Designing a nanobody against a ferric nitrobindin-like protein

The target is the ferric nitrobindin-like protein from Micrococcales.

Target sequence: MTFTIPEDLAPECYPLAWLLGRWRGFGMLGYPGVPEHPFVQEIVFDHDGGPYLRSIATIWLSDKDQSGEISQEMTGTQGAATLTAGQLWSTETSYWRPVAAPVPGVSGNGSGASAAPTPRRDTTELEVIVADPSGHLSVYVGNVRGPRVDLSTDAVVRTATAAEMSGATRMYGLVQHDLLWAMDLAAFGRELQSYASGRLSREE

Starting nanobody, numbered sequentially rather than by an antibody scheme: QLQLVESGGGLVQAGGSMRLSCAASGTSNFVYMGWHRQAPGKQRELVAKIMVSTIDYDDSVKGRFTISRDNTKNTVYLQMNSLKVEDTAVYYCAAIPPNTLGTYYWGQGTQVTVSS

In silico complex, binder last:
């Protein structure tokens, strides 16, 4: 896959440039009280030249019976073409904000005390802010390293009518030019556990 | 706020039939609509559901009960035939709207009493 960093992309976002574009694919979700279902997904990452990316993601459920029509060997394009995008399940909007690493001179001049680990030279710290119509605002912290993002919630704020949610984790990565992701969720009084995962192909 | 209103319950003799209706107020594209029931002293249990387009029934009601929905009226129905005394329970309508993390919304329930 050949990908060129856009001329107008802020330099702070270069570690995230591989996310840019429109992605379409498929996945599986399930949680206590919600039987496993396949889904079709679209994710768009774009930017306006500021030091952040913007993203919109949408999941539509497919019939449970279609679970037998997909396999882990399918590309995102193949899976999305096989499934029927049914009813809307979820949507979210997010901002992806690279942040400066801690200043090494401040931490590296500590006495013999355990200093914060020195950031790897190929690692960029991230803050990701997610808003969704289920009534949640989530702040994720984590990092990007090559074509890999790892995030966990630092804070979750919810409206009075939103379901209880105490936290989540997310992983994103490229495998064979496809975007793979997985999310664990702690909600409804449940401990953190697997919720959803997907595989998407770039559409442009 | 989403409200679900059940109707159609009451007293019926064993072997009889009854149709329950559940109307959802407001605008919603439900991913789930279903019927659950709770007999005295028991936990609430699934009776029949429609999720996306798949219909499922509890084994105890297969062949006797039929669930259907009218999306233009945001209404789900439960046709109950060959009723048995053990079908006596409060029947609750349930729905999951989009963008709720799979949160179930419940009606207030309607009593179904099957007499021998």
């Amino acid at each position: 896959m050949t990908f060129t960093i856009p001329e107008d992309l802020a330099p702070e976002c270069y570690p995230l440039a591989w996310l840019l574009g429109r992605w379409r694919g498929f996945g599986m979700l399930g949680y206590p009280g919600v039987p496993e279902h396949p889904f079709v997904q679209e994710i768009v990452f774009d930017h306006d030249g500021g030091p952040y990316l913007r993203s919109i993601a949408t999941i539509w459920l497919s019939d449970k019976d279609q679970s037998g029509e997909i396999s882990q060997e399918m590309t995102g394009t193949q899976g999305a073409a096989t499934l029927t995008a049914g009813q809307l399940w979820s949507t979210e909007t997010s901002y992806w904000r690279p942040v400066a690493a801690p200043v090494p001179g401040v931490s590296g001049n500590g006495s013999g005390a355990s200093a914060a680990p020195t950031p790897r030279r190929d690692t960029t710290e991230l803050e990701v802010i997610v808003a969704d119509p289920s009534g949640h605002l989530s702040v994720y912290v984590g990092n990007v390293r090559g074509p890999r993002v790892d995030l966990s919630t630092d804070a979750v704020v919810r409206t009075a009518t939103a379901a209880e949610m105490s936290g989540a984790t997310r992983m994103y990565g490229l495998v064979q030019h496809d975007l793979l992701w997985a999310m664990d969720l702690a909600a409804f009084g449940r401990e953190l556990q697997s919720y959803a995962s997907g595989r998407l192909s770039r559409e442009e | 706020q989403l409200q679900l209103v059940e109707s159609g319950g009451g007293l019926v003799q064993a072997g009889g039939s009854m149709r329950l209706s559940c109307a959802a107020s407001g605008t919603s594209n439900f991913v789930y609509m279903g019927w659950h029931r709770q007999a005295p002293g028991k936990q609430r249990e699934l009776v029949a559901k429609i999720m996306v387009s798949t219909i499922d029934y509890d084994d105890s009601v297969k062949g006797r009960f039929t669930i259907s929905r009218d999306n233009t009226k945001n209404t789900v129905y439960l046709q109950m035939n060959s009723l048995k005394v053990e079908d006596t329970a409060v029947y609750y309508c349930a729905a999951i709207p989009p963008n709720t993390l799979g949160t179930y919304y419940w009606g207030q329930g309607t009593q179904v009493t099957v007499s021998s």

Every structure and outcome here is computed rather than measured, so read each effect on binding as a prediction.

Trial 1. What happens to binding if we make Thr100→Glu and Leu101→Ile in the binder's CDR3 loop? Result: It is predicted to get much weaker. In the starting design, our incumbent, Leu101 rests against target Phe188, while Thr100 grazes target Ser134, Ala163 and Phe188. The variant cannot be placed reliably. A charge beside this largely nonpolar patch may be costly, or isoleucine's earlier branch may spoil the fit.

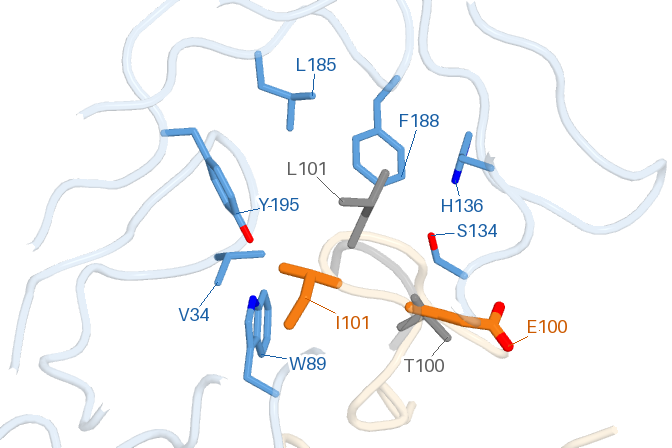
Thr100→Glu and Leu101→Ile overlaid on the incumbent's pose, with old side chains gray, new ones orange and target residues, including Ser134 and Phe188, blue. In every panel, a dashed line is a polar contact in that particular model; some don't hold up in repeat predictions, and the text doesn't count them.

Trial 2. Is the Thr100→Ser, Leu101→Gly variant better than the incumbent, worse, or the same? Result: Far worse, by prediction. No convincing bound arrangement emerges. Glycine removes the side chain that meets target Phe188 and makes the loop more flexible, either of which could hurt, although serine's share is not isolated.

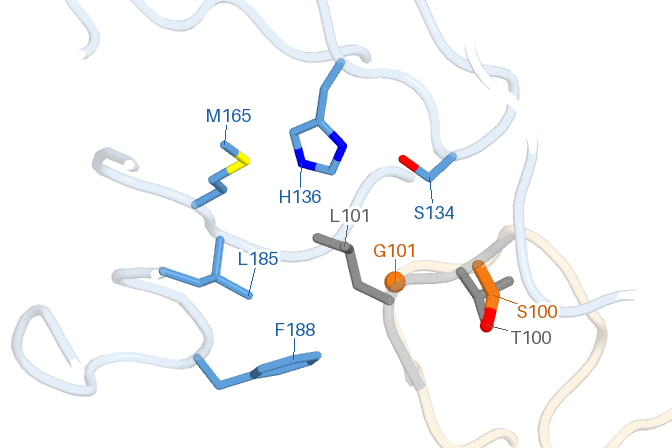
Thr100→Ser and Leu101→Gly overlaid on the incumbent's pose, near target Ser134, Met165 and Phe188.

Trial 3. After Asn99→Gln and Thr103→Ile in CDR3, how well does this nanobody bind? Result: Much less well than before, the prediction says. The incumbent's Asn99 pairs its backbone with those of target Trp89 and Ser134 and hydrogen-bonds to the backbone of target Thr91; Thr103 only brushes target Ala163 and Phe188. The variant's placement is uncertain. Glutamine keeps the amide, but its extra carbon may carry that group past its partner.

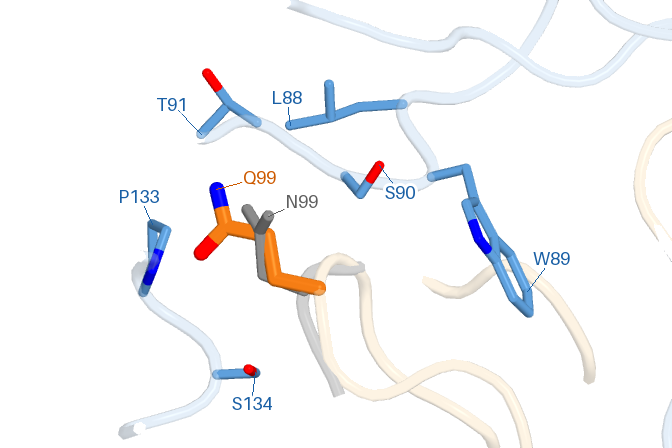
Asn99→Gln overlaid on the incumbent's pose, near target Trp89, Thr91 and Ser134.

Trial 4. Do Thr100→Ser and Tyr104→Leu in CDR3 compromise binding? Result: Yes, predicted binding is compromised. Tyr104 hydrogen-bonds to the backbone of target Gly33, whereas leucine, with no polar side-chain group, finds no lasting contact. Ser100 stays at the margin, much like threonine. Binder Asn99 gains contacts with target Ser134, but these apparently do not make up the loss.

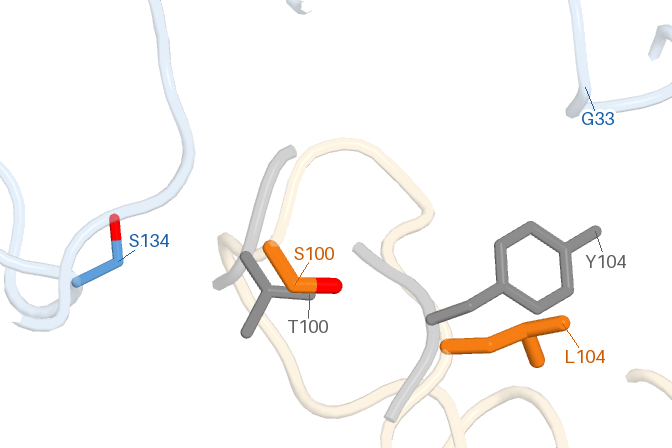
Thr100→Ser and Tyr104→Leu with target Gly33 and Ser134.

Trial 5. Would Lys49→Met and Met51→His in CDR2 damage the interface? Result: Yes, binding is expected to suffer badly. Met51 lies against target Pro35 and His37, while Lys49 hardly reaches that proline. The variant has no dependable bound position. A rigid, polar histidine ring may fit poorly where flexible methionine sits, though removing lysine's charge could also matter.

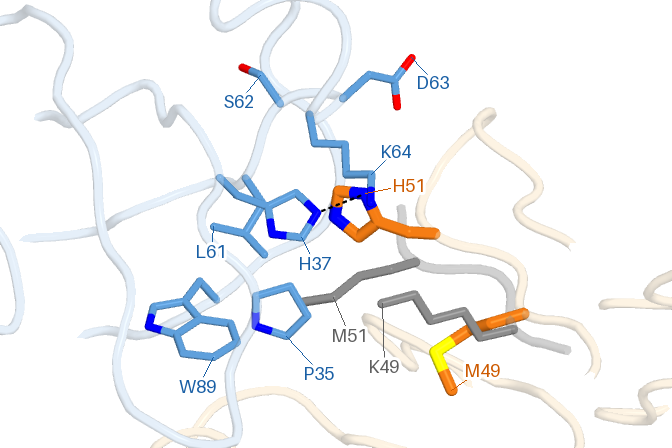
Lys49→Met and Met51→His with target Pro35, His37 and Leu61.

Trial 6. What happens to binding if we go with Asn99→Gln and Tyr104→Ser in CDR3? Result: Modelled binding weakens sharply. The original residues hydrogen-bond to the target backbone, at Thr91 and Gly33 respectively. Backbone partners have little freedom to move, so lengthening one side chain and shortening the other could break both bonds. The new complex is too uncertain to confirm this.

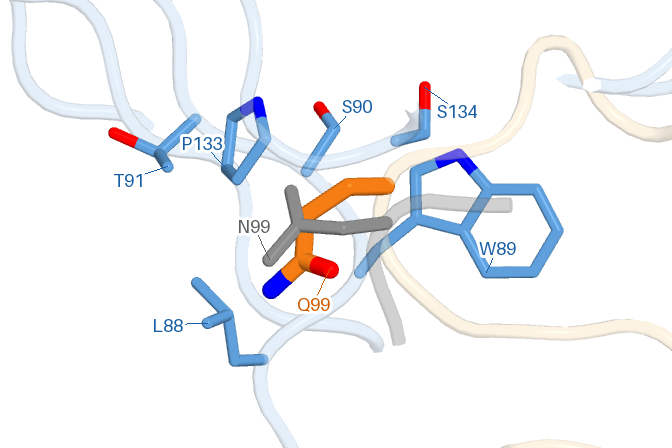
Asn99→Gln with target Trp89, Ser90, Thr91 and Pro133.

Trial 7. With Val31→Ile in CDR1 and Val52→Ile in CDR2, is the binder better, worse, or the same? Result: Much worse, as computed. Val31 nestles against target Leu61, Gln87 and Trp89, and Val52 against target Leu61, Ser62 and Asp63. Each substitution adds just one carbon, yet the nanobody no longer settles clearly into place. At least one of these sites may lack spare room.

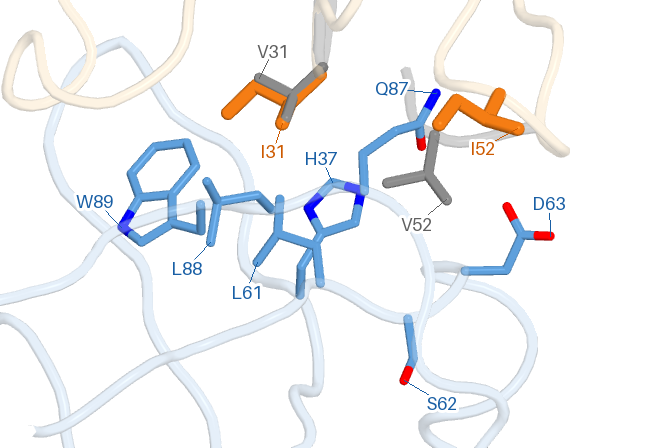
Val31→Ile and Val52→Ile overlaid on the incumbent's pose, near target Leu61, Asp63 and Trp89.

Trial 8. After Met51→Asn and Ser53→Arg in CDR2, how well does the nanobody bind? Result: It is expected to bind far less well. In the incumbent, Ser53 hydrogen-bonds to target Asp63, and Met51 covers target Pro35 and His37. The variant yields no trustworthy contacts. Short, polar asparagine may be a poor replacement for methionine's packing, but this trial alone cannot separate the two substitutions.

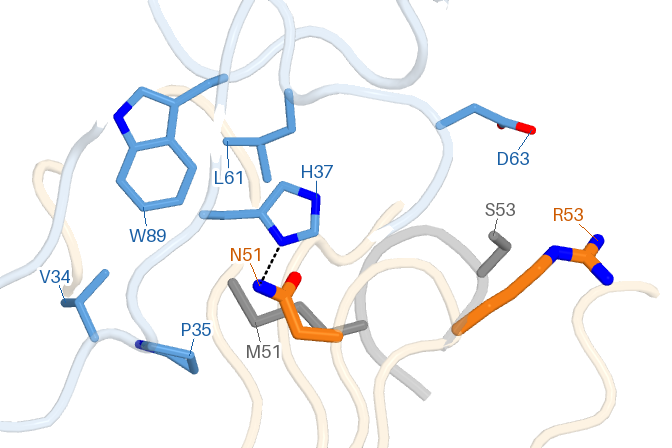
Met51→Asn and Ser53→Arg with target Pro35, His37 and Asp63.

Trial 9. Do Ser53→Arg in CDR2 and Thr103→Arg in CDR3 compromise binding? Result: They don't; they are predicted to strengthen it, and both pass into the new incumbent. Where Ser53 offers hydrogen bonds to target Asp63, Arg53 packs against it, pairs backbones with it and forms a salt bridge. Arg103 turns threonine's glancing contact with target Ala163 and Phe188 into packing, and hydrogen-bonds to the backbone of target Thr161. Elsewhere, binder Tyr32 meets target Pro35, and binder Thr54 bonds to the backbone of target Asp65. Binder Val52 leaves target Ser62 and replaces binder Val31 against target Gln87. Arginine's charge and reach plausibly help, though neither substitution earns sole credit. Since Arg53 is accommodated here, Asn51 becomes the likelier cause in trial 8.

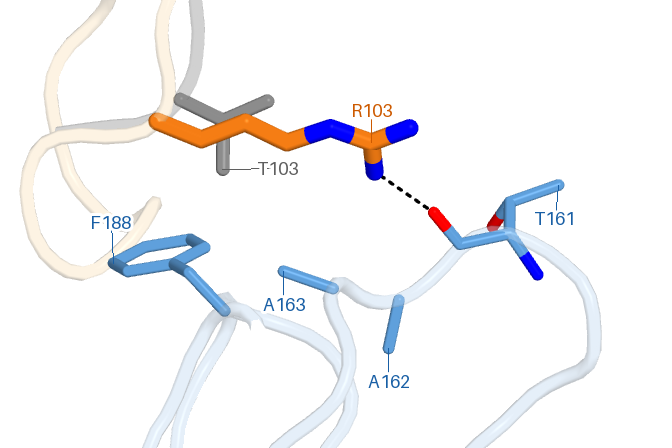
Thr103→Arg with target Thr161, Ala162, Ala163 and Phe188.

Trial 10. Would Met51→His in CDR2 and Thr100→Tyr in CDR3 damage the interface? Result: Yes, predicted binding suffers greatly. Met51 now leans on target His37, and Thr100 skims target Ser134 and Phe188; the variant finds no clear seat. Tyrosine may be too bulky, but every replacement of Met51 so far accompanies a large loss, which suggests that its packing matters.

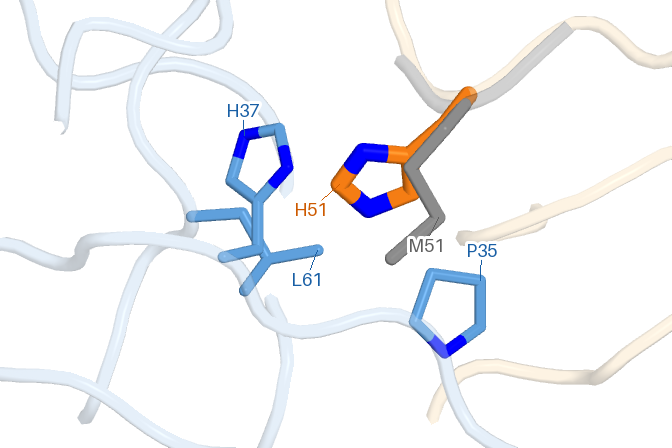
Met51→His overlaid on the incumbent's pose, near target Pro35, His37 and Leu61.

Trial 11. What happens to binding with Gly102→Leu and Tyr104→His in CDR3? Result: It falls steeply in the prediction, leaving the bound arrangement unresolved. Gly102 lightly touches target Val34, Trp89 and Phe188, so leucine could crowd them or distort the loop. Histidine, shorter than tyrosine, may fail to keep the packing and hydrogen bond at target Gly33.

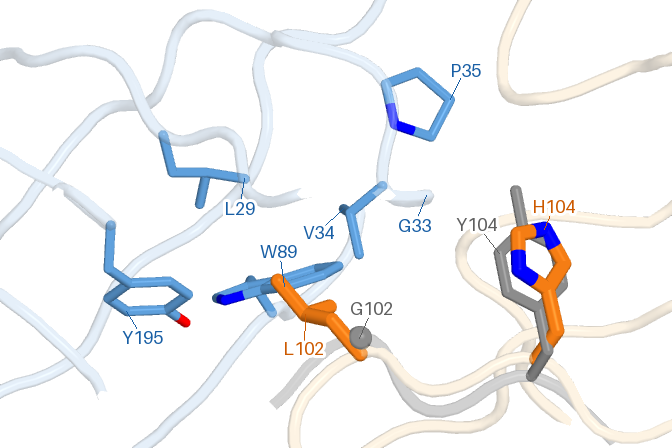
Gly102→Leu and Tyr104→His overlaid on the incumbent's pose, near target Gly33, Val34 and Trp89.

Trial 12. Is a variant with Phe30→Pro in CDR1 and Pro98→Asn in CDR3 better than the incumbent, worse, or the same? Result: Far worse in modelled binding, with no reliable placement. Phe30 hydrogen-bonds through its backbone to target Gln87, and Pro98 sits against target Leu88 and Trp89. Introducing proline removes a backbone hydrogen-bond donor, while replacing one gives up a rigid nonpolar ring. Either could reshape its loop.

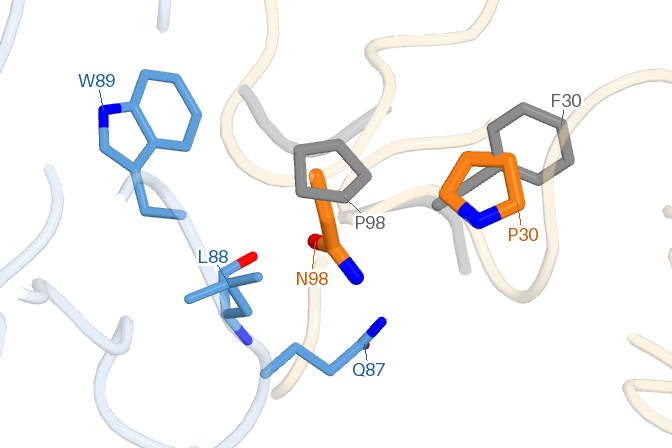
Phe30→Pro and Pro98→Asn overlaid on the incumbent's pose, near target Gln87, Leu88 and Trp89.

Trial 13. After Arg103→Thr and Tyr104→Phe in CDR3, how well does the nanobody bind? Result: Less well than before, by prediction. Thr103 loses the bond to target Thr161 and only grazes target Ala163 and Phe188. Phe104, lacking the hydroxyl, loses the bond to target Gly33 and scarcely touches it. Binder Phe30 also loses its bond to target Gln87, and binder Pro98 its packing against target Trp89. Both substitutions plausibly contribute.

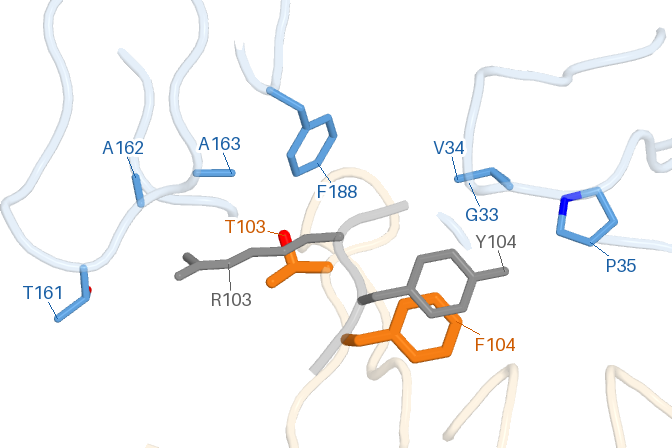
Arg103→Thr and Tyr104→Phe with target Gly33, Thr161, Ala163 and Phe188.

Trial 14. Do Asn29→Ile in CDR1 and Arg103→Lys in CDR3 compromise binding? Result: Yes, computed binding is severely compromised, and no credible complex emerges. Asn29 has only a faint contact with target Gln87. Lysine keeps the charge but lacks arginine's flat guanidinium group, which may suit target Thr161 and Phe188. Yet designs with Thr103 can still be placed, so the contacts do not explain a loss this large.

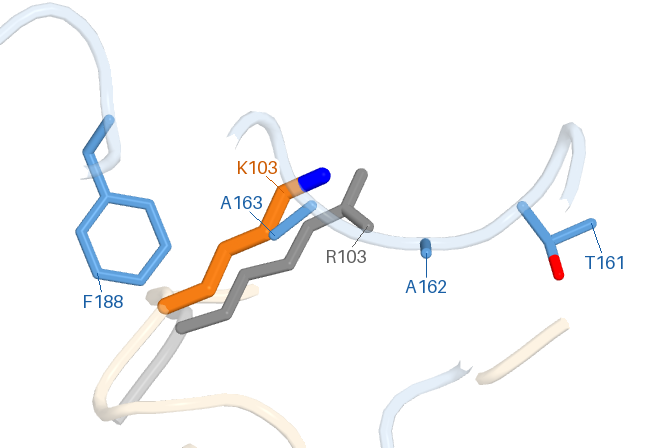
Arg103→Lys overlaid on the incumbent's pose, near target Thr161, Ala163 and Phe188.

Trial 15. Would Phe30→Leu in CDR1 and Arg53→Lys in CDR2 damage the interface? Result: No, binding is predicted to benefit, and this variant becomes the incumbent. Leu30 keeps the backbone hydrogen bond to target Gln87, which needs no aromatic ring. Lys53 keeps arginine's backbone pairing, packing and salt bridge with target Asp63. These unchanged contacts explain neither the gain nor which substitution provides it.

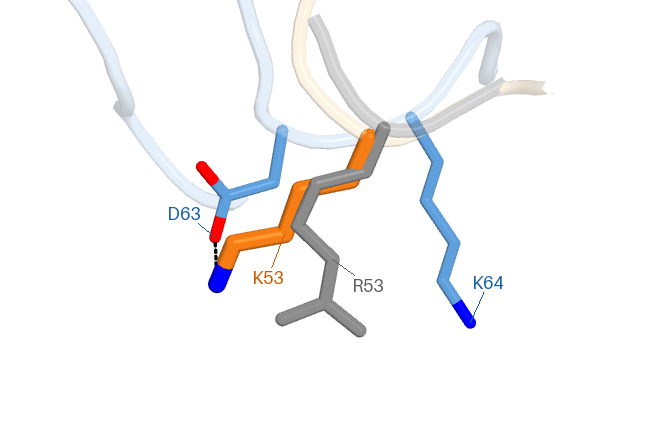
Arg53→Lys with target Asp63 and Lys64.

Trial 16. What happens to binding if we make Val31→Met in CDR1 and Ile96→Thr in CDR3? Result: It is expected to get far weaker. Val31 presses against target Leu61 and Trp89, and Ile96 against the same tryptophan. The variant's position is left in doubt. Methionine may overfill a small space, while threonine offers the aromatic ring less nonpolar surface.

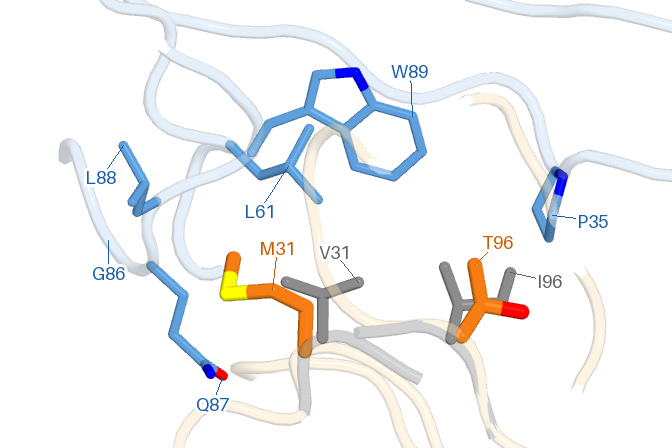
Val31→Met and Ile96→Thr overlaid on the incumbent's pose, near target Leu61, Gln87 and Trp89.

The best design overall comes from trial 15 and carries Phe30→Leu, Ser53→Lys and Thr103→Arg relative to the start. It is predicted to bind far better than the starting nanobody, with moderate confidence in its modelled interface.

Final sequence: QLQLVESGGGLVQAGGSMRLSCAASGTSNLVYMGWHRQAPGKQRELVAKIMVKTIDYDDSVKGRFTISRDNTKNTVYLQMNSLKVEDTAVYYCAAIPPNTLGRYYWGQGTQVTVSS

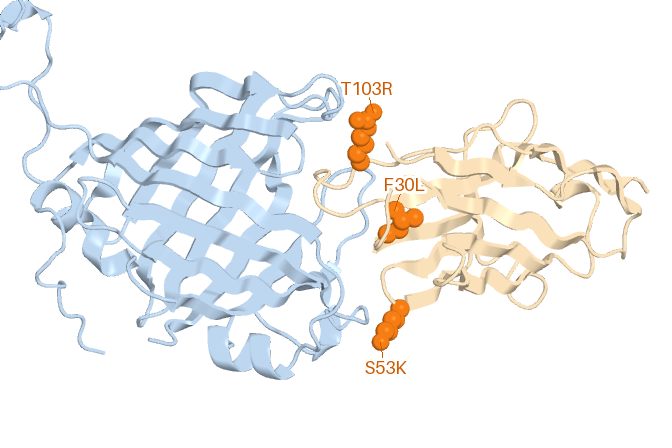
The whole final complex, with the target pale blue, the binder pale orange and side chains that differ from the start as orange spheres.

What, then, does this target want from a binder? The predictions favor closely fitted nonpolar side chains: Val31 and Val52 against target Leu61, Ile96 and Pro98 against target Trp89, Met51 against target Pro35 and His37, and Leu101 against target Met165 and Phe188. Binder Tyr32 adds packing on target Pro35.

Around these, they favor a positive residue at binder position 53 facing target Asp63, and polar groups that reach the target's backbone: Thr54 to target Asp65, Asn99 to target Thr91, Arg103 to target Thr161 and Tyr104 to target Gly33. Binder position 30 bonds through its backbone and accepts leucine or phenylalanine.

They disfavor enlarging the binder's two valines, making positions 51, 96 or 98 polar, lengthening Asn99, replacing Leu101 or Tyr104, adding bulk at Gly102 and putting proline at position 30. Because every trial changes two residues, each of these preferences remains an inference from paired substitutions.